# Tuning a nanobody against a TonB-dependent receptor

The target was a TonB-dependent receptor from Flavobacteriaceae, possibly just one domain of it.

Target sequence: MKQLAILFFILFTTSAIAQDTGLIVGKILDKEMDNTPLPFANVSIKGTSNSVTSDISGMFLFENLKDGDYTLVCNFAGYETKEIKVHVDSYHPAEIKLSLEAFSLPITEVASAQNIDKKEI

Starting nanobody: EVQLVESGGGVVQPGGSLRLSCAASGFTFDFYDMYWYRQAAGIERELIASIGFLGFTKYVDSVKGRFTISRDNSENTMYLQMNSLRAEDTGLYYCARQPDDDDDGVYQWGGPVDYWGQGTLVTVSS

The site lay mostly on strands, where the target mixed nonpolar residues (V25, M59, I84, I96, L98) with charged ones (K82, E95, K97). Its loops added K31, N35 and H92. The nanobody approached mainly with its CDR2 and CDR3 loops. Numbering is sequential along each chain and follows no antibody scheme.

All structures and binding effects here were computed, and only experiments could confirm them. Each variant was made from, and compared with, the best design so far.

## 1. L54M and Y107R

Swapping L54M and Y107R together left predicted binding about the same, and neither was kept. In CDR2, L54 had rested against target V25, G26, K27, M59 and E95, whereas methionine reached only V25 and M59. Binder positions 53 and 54 also lost their backbone hydrogen bonds to E95. In CDR3, arginine preserved the tyrosine's contacts with E95. The contacts do not explain why the losses cost so little.

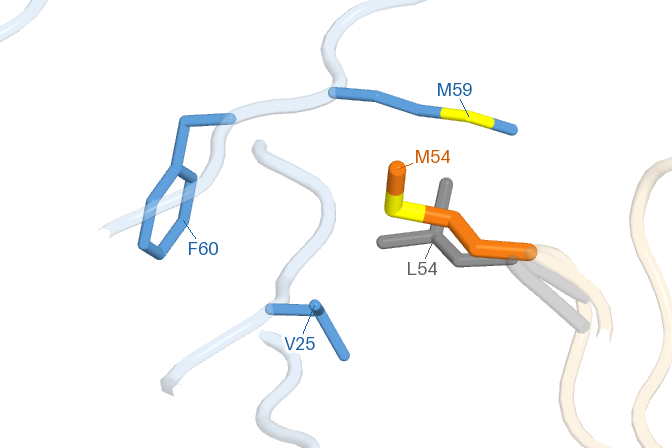
L54M near target V25, M59 and F60, with the old binder laid onto the new pose (old side chain gray, new orange, target blue). These views use one predicted model apiece and draw its polar contacts as dashes; the text follows the consensus of the predictions, so the two can differ.

## 2. L54N

The swap L54N was predicted to weaken binding and was dropped. The variant could not be placed reliably on the target. Asparagine is close to leucine in size but polar, so it plausibly suited target V25 and M59 less well.

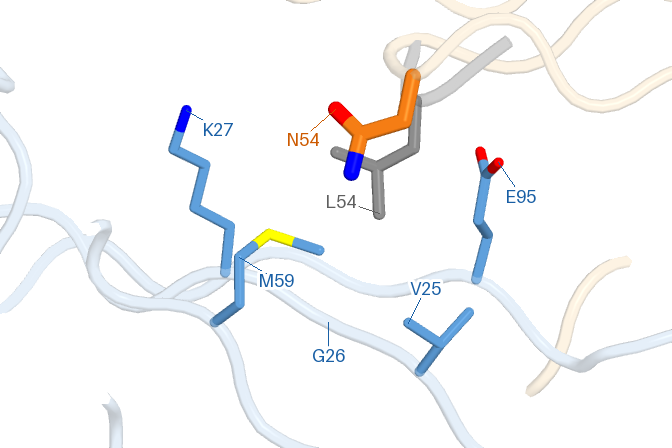
L54N laid onto the earlier design's pose, beside target V25, G26, K27, M59 and E95.

## 3. G52Y and F56V

With G52Y and F56V in CDR2, the nanobody came out behind in the prediction, and both were discarded. G52 had only grazed target E95, while F56 had covered V25, P93 and E95. No dependable complex emerged. Crowding by tyrosine, loss of the phenylalanine ring, or both could have been responsible.

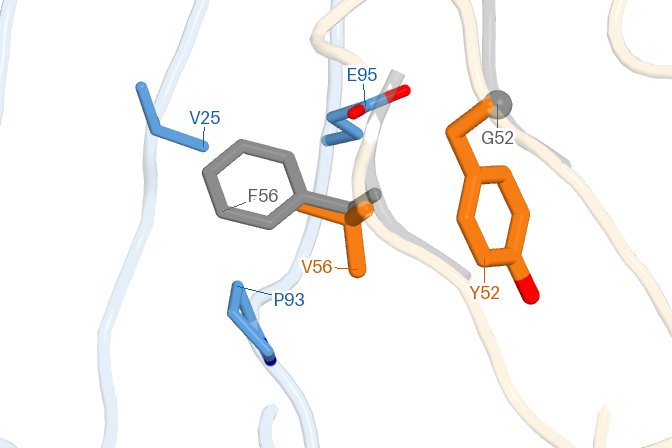
G52Y and F56V laid onto the earlier design's pose, with target V25, P93 and E95.

## 4. G105W

G105W, in CDR3, came out roughly level in the prediction and was not adopted. Glycine had formed a backbone-to-backbone hydrogen bond with target K97. The variant's placement was uncertain, so the tie was weak evidence that tryptophan fitted here.

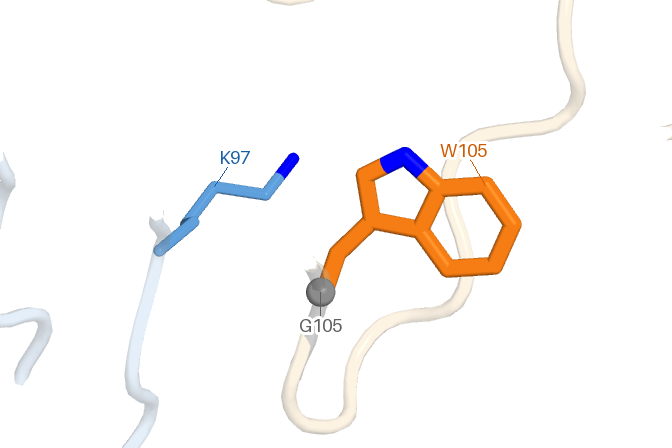
G105W beside target K97.

## 5. K58G

K58G gave a better predicted binder and became the best design so far. The CDR2 lysine had leaned on target H92, which glycine hardly reached. In CDR3, V106 gained contact with target V86, while Q108 met A94 and hydrogen-bonded to the backbone of H87. Removing the long side chain may have let the nanobody settle more closely.

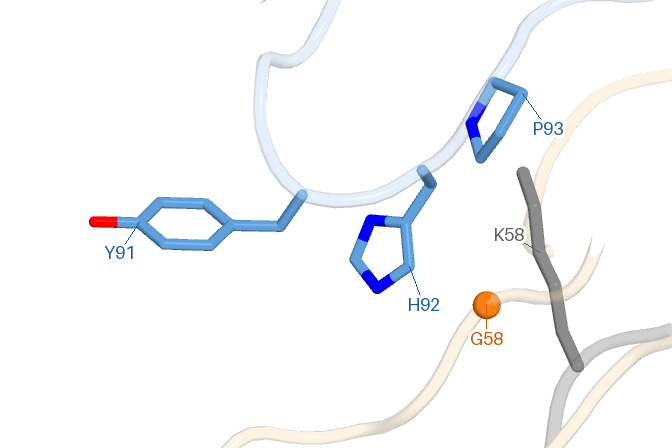
K58G with target Y91, H92 and P93.

## 6. D33S

D33S was predicted to strengthen binding greatly and was carried forward with K58G. In CDR1, D33 had held a negative charge close to the negative E95 of the target. The neutral serine made little contact, but binder G55 and F56 gained backbone hydrogen bonds to E95. The likely benefit was relief of repulsion, letting CDR2 close around the glutamate. A swap can thus help without forming a strong contact itself.

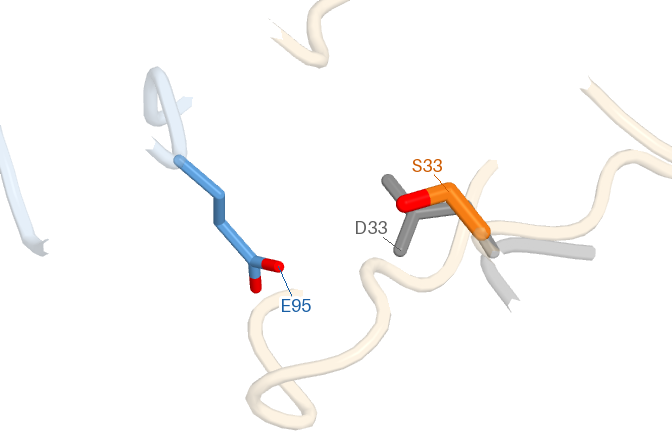
D33S beside target E95.

## 7. L54Y and D102L

Combining L54Y with D102L produced a poorer predicted binder, which was set aside. Tyrosine kept the leucine's contacts and added target K27, while position 102 in CDR3 retained its backbone hydrogen bond to target N35. Binder F31 gained a backbone bond to target K97, but G55 and D101 lost theirs to E95 and K97, respectively. The larger ring or the lost charge may have unsettled the loops.

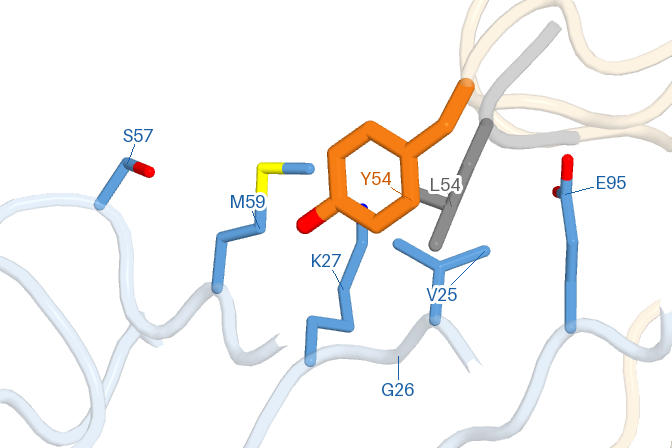
L54Y among target V25, G26, K27, S57, M59 and E95.

## 8. L54F and G58E

The pair L54F and G58E fell far behind in the prediction and was rejected. Phenylalanine added contacts with target K27 and I96, and glutamate lay against H92. However, binder Y59 lost its backbone hydrogen bond to H92, and Q108 left target A94. Since lysine had also fared worse than glycine at position 58, a long side chain there may be unwelcome whatever its charge, although L54F could share the blame.

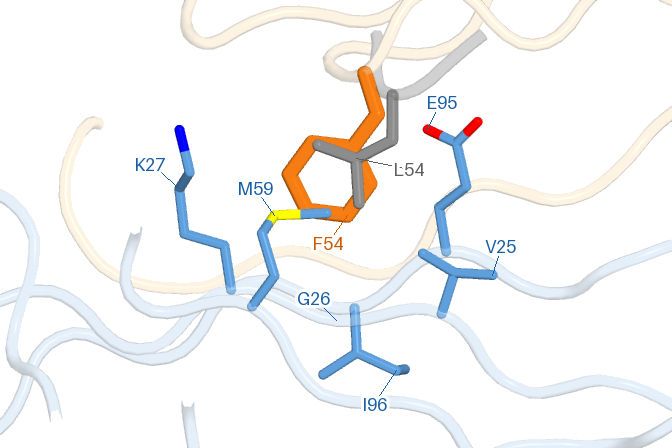
L54F among target V25, G26, K27, M59, E95 and I96.

## 9. Y107K

Y107K was predicted to be damaging, so tyrosine stayed. Lysine preserved the backbone pairing with target E95 but lost the ring's close fit against that residue. No salt bridge appeared in exchange, suggesting that an opposite charge helps little without suitable geometry.

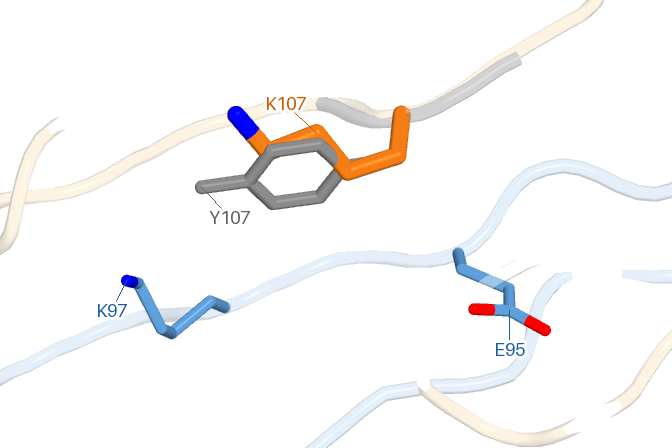
Y107K with target E95 and K97.

## 10. L54F and F56Y

Together, L54F and F56Y were predicted to weaken binding, and neither was retained. F54 added contact with target K27, while Y56 kept L23, V25 and P93 but no longer rested against E95. Binder G55 and D101 lost backbone hydrogen bonds, and V106 parted from target I96. The resemblance to variant 7 hinted that a ring at position 54 disturbs its neighbors, though neither variant isolated that change.

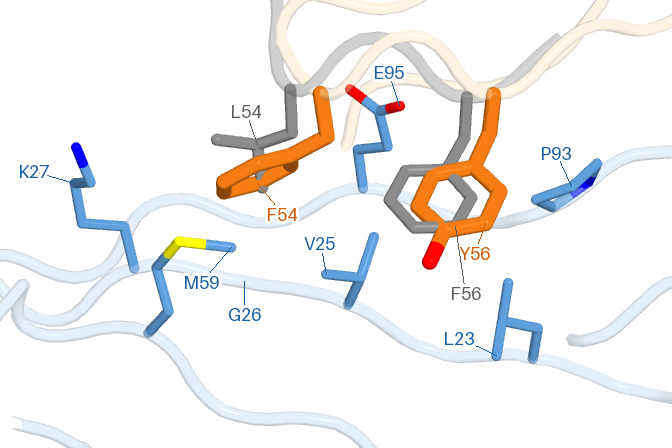
L54F and F56Y with target L23, V25, G26, K27, M59, P93 and E95.

## 11. D102G and Y107F

D102G with Y107F was predicted to be tolerated, leaving the best design so far unchanged. Glycine gave up the backbone hydrogen bond to target N35, while phenylalanine reproduced the tyrosine's contacts with E95. Neither the tyrosine hydroxyl nor the aspartate seemed essential, unless their effects cancelled.

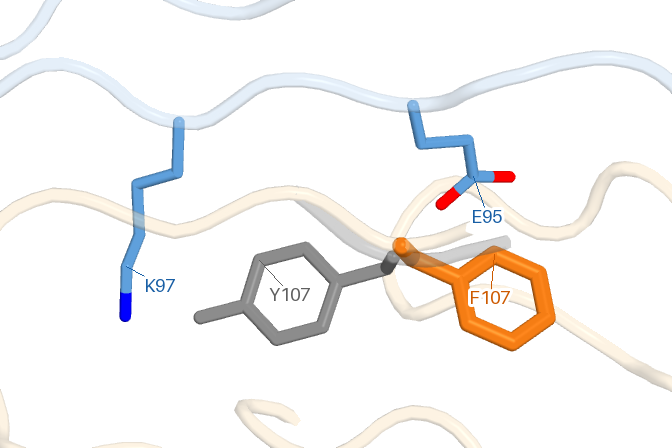
Y107F with target E95 and K97.

## 12. G55K

Predicted binding hardly changed with G55K, which was not taken forward. This CDR2 position bonded to target E95 through its backbone, as lysine could also do. The added charge formed no salt bridge, and binder F56 lost its snug contact with E95.

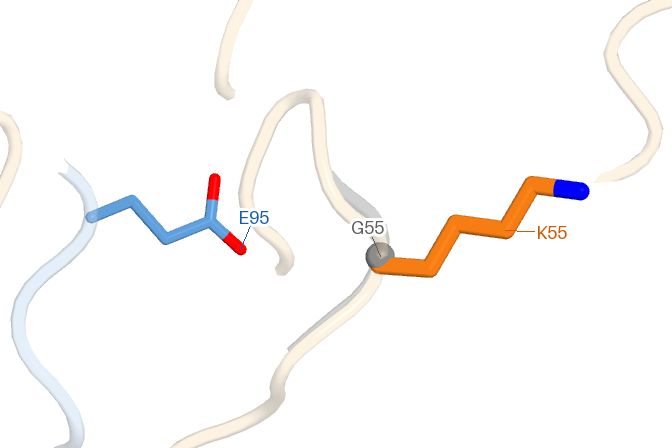
G55K beside target E95.

## 13. Q108S

Q108S came out behind in the prediction, and glutamine was retained. From CDR3, Q108 had hydrogen-bonded to the backbone of target H87 and lain against A94. Serine merely brushed A94 and was probably too short to span the gap.

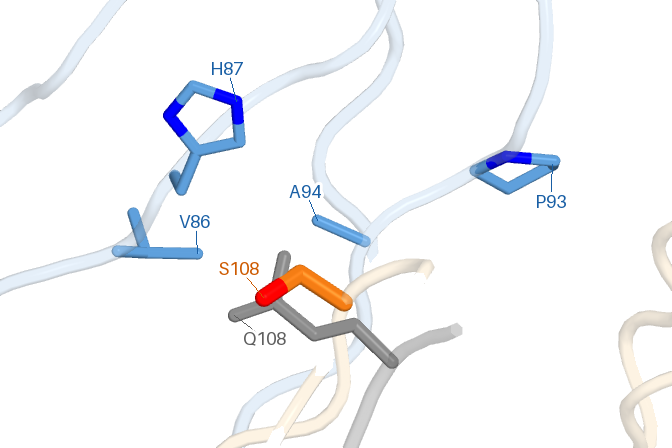
Q108S with target V86, H87, P93 and A94.

## 14. D103E and D104E

The CDR3 swaps D103E and D104E were predicted to be advantageous, and both joined the best design so far. E103 kept the salt bridge to target K31, added another to K82 and paired its backbone with that of S99. E104 held on to K82 and L98 but gave up the aspartate's bond to S99. Glutamate carries the same charge one carbon farther out, which probably improved the reach to the lysines. The credit belongs to the pair, as neither was tried alone.

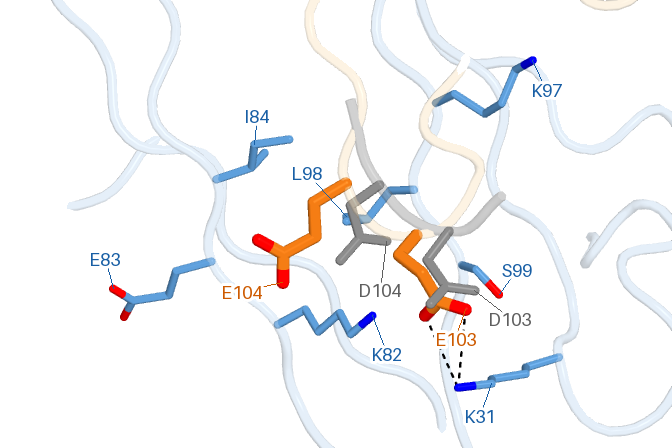
D103E and D104E with target K31, K82, E83, I84, K97, L98 and S99.

## 15. D100K

D100K made a much poorer predicted binder and was discarded. In CDR3, D100 had formed a salt bridge with target K97, and lysine instead put two positive charges close together. Binder F31, L54 and D102 also lost contacts with target K97, M59 and N35, respectively. Turning attraction into repulsion was the likely cause.

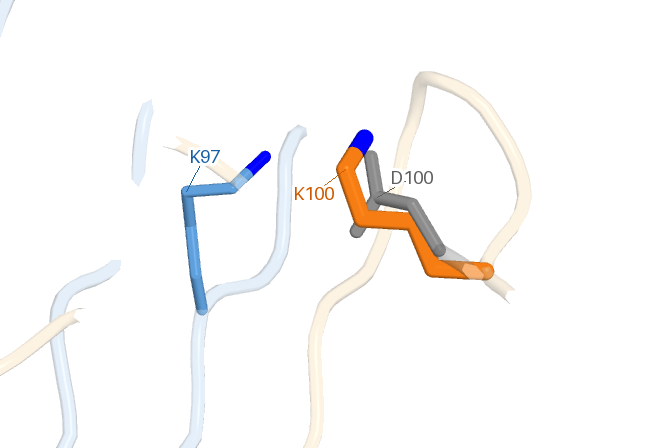
D100K beside target K97, with the old binder laid onto the new pose.

## 16. G105W

Tried on the updated design, G105W was predicted to weaken binding sharply, so glycine remained. Tryptophan kept the backbone bond to target K97 and pressed against that residue. However, binder D102 and Q108 lost contacts with target N35 and A94, and binder E103 came near the like-charged target E101. The bulk may have displaced CDR3. The same swap had tied in variant 4, with an uncertain structure, so its cost apparently depended on the surrounding design.

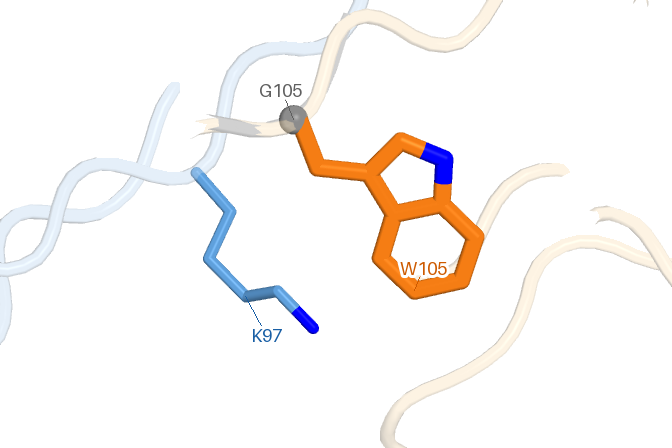
G105W next to target K97.

## 17. L54H and E103W

The variant carrying L54H and E103W came out far behind in the prediction and was dropped. It yielded no trustworthy structure. Histidine made position 54 more polar, and tryptophan removed the charge that had engaged target K31 and K82. Either could have contributed.

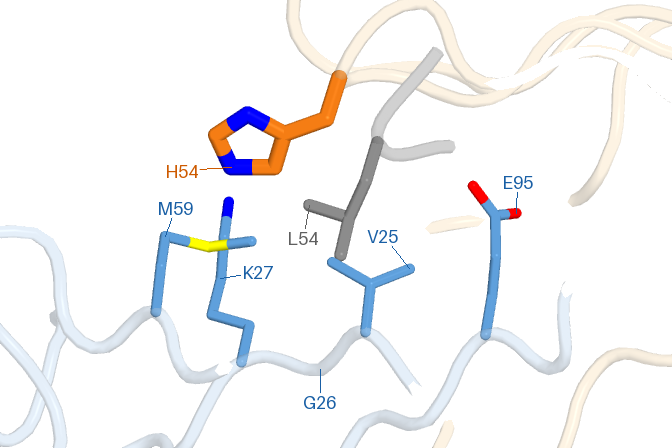
L54H with target V25, G26, K27, M59 and E95.

## 18. L54K and W109Q

L54K with W109Q was predicted to be severely damaging, and neither swap was kept. The binding arrangement could not be modelled with confidence. Lysine would bring a charge near the target's nonpolar V25 and M59 and its positive K27, while glutamine removed the CDR3 ring that had rested on target H92. Their effects could not be separated.

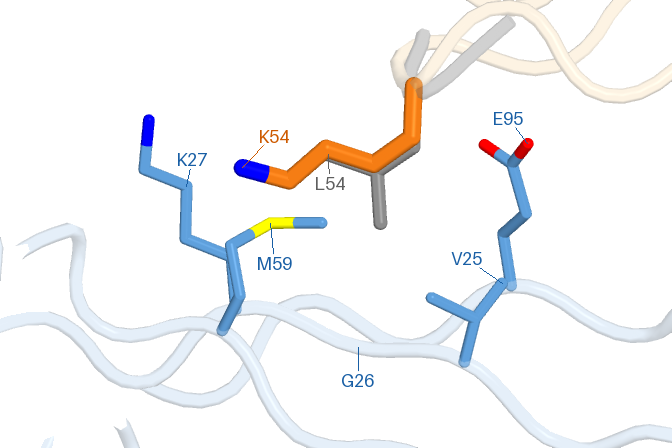
L54K laid onto the earlier design's pose, with target V25, G26, K27, M59 and E95.

## The final design

The overall best was variant 14, carrying D33S, K58G, D103E and D104E. It was a far better predicted binder than the starting nanobody, with a confidently modelled interface.

Final sequence: EVQLVESGGGVVQPGGSLRLSCAASGFTFDFYSMYWYRQAAGIERELIASIGFLGFTGYVDSVKGRFTISRDNSENTMYLQMNSLRAEDTGLYYCARQPDDDEEGVYQWGGPVDYWGQGTLVTVSS

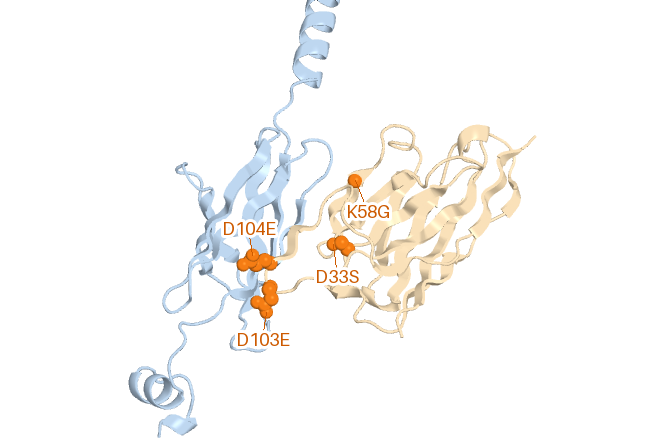
The final complex, with the target pale blue, the binder pale orange and side chains that differ from the start as orange spheres.

## What this target wants from a binder

The predictions favored a binder organized around target E95, with the backbones of binder residues 53 to 56 hydrogen-bonding to it and the nonpolar F53, L54 and F56 covering the nearby surface. No variant that replaced L54 came out ahead, and only the one with methionine drew level. Small, neutral residues were preferred close by: serine at 33 and glycine at 58.

In CDR3, the predictions favored acidic side chains facing the target's lysines, with D100 at K97, E103 at K31 and K82, and E104 at K82. Binder G105 and Y107 paired with the backbone of the target strand, while V106 covered I84 and I96. Position 107 accepted phenylalanine or arginine in paired swaps, both of which kept the side-chain contact with E95 that lysine lost. Position 108 did better with glutamine's reach than with serine.

The predictions argued against like charges facing target E95 or K97, polar or aromatic replacements for binder L54, long side chains at 58, and tryptophan at 105 in the improved design. Several of those warnings came from paired swaps and are correspondingly less certain.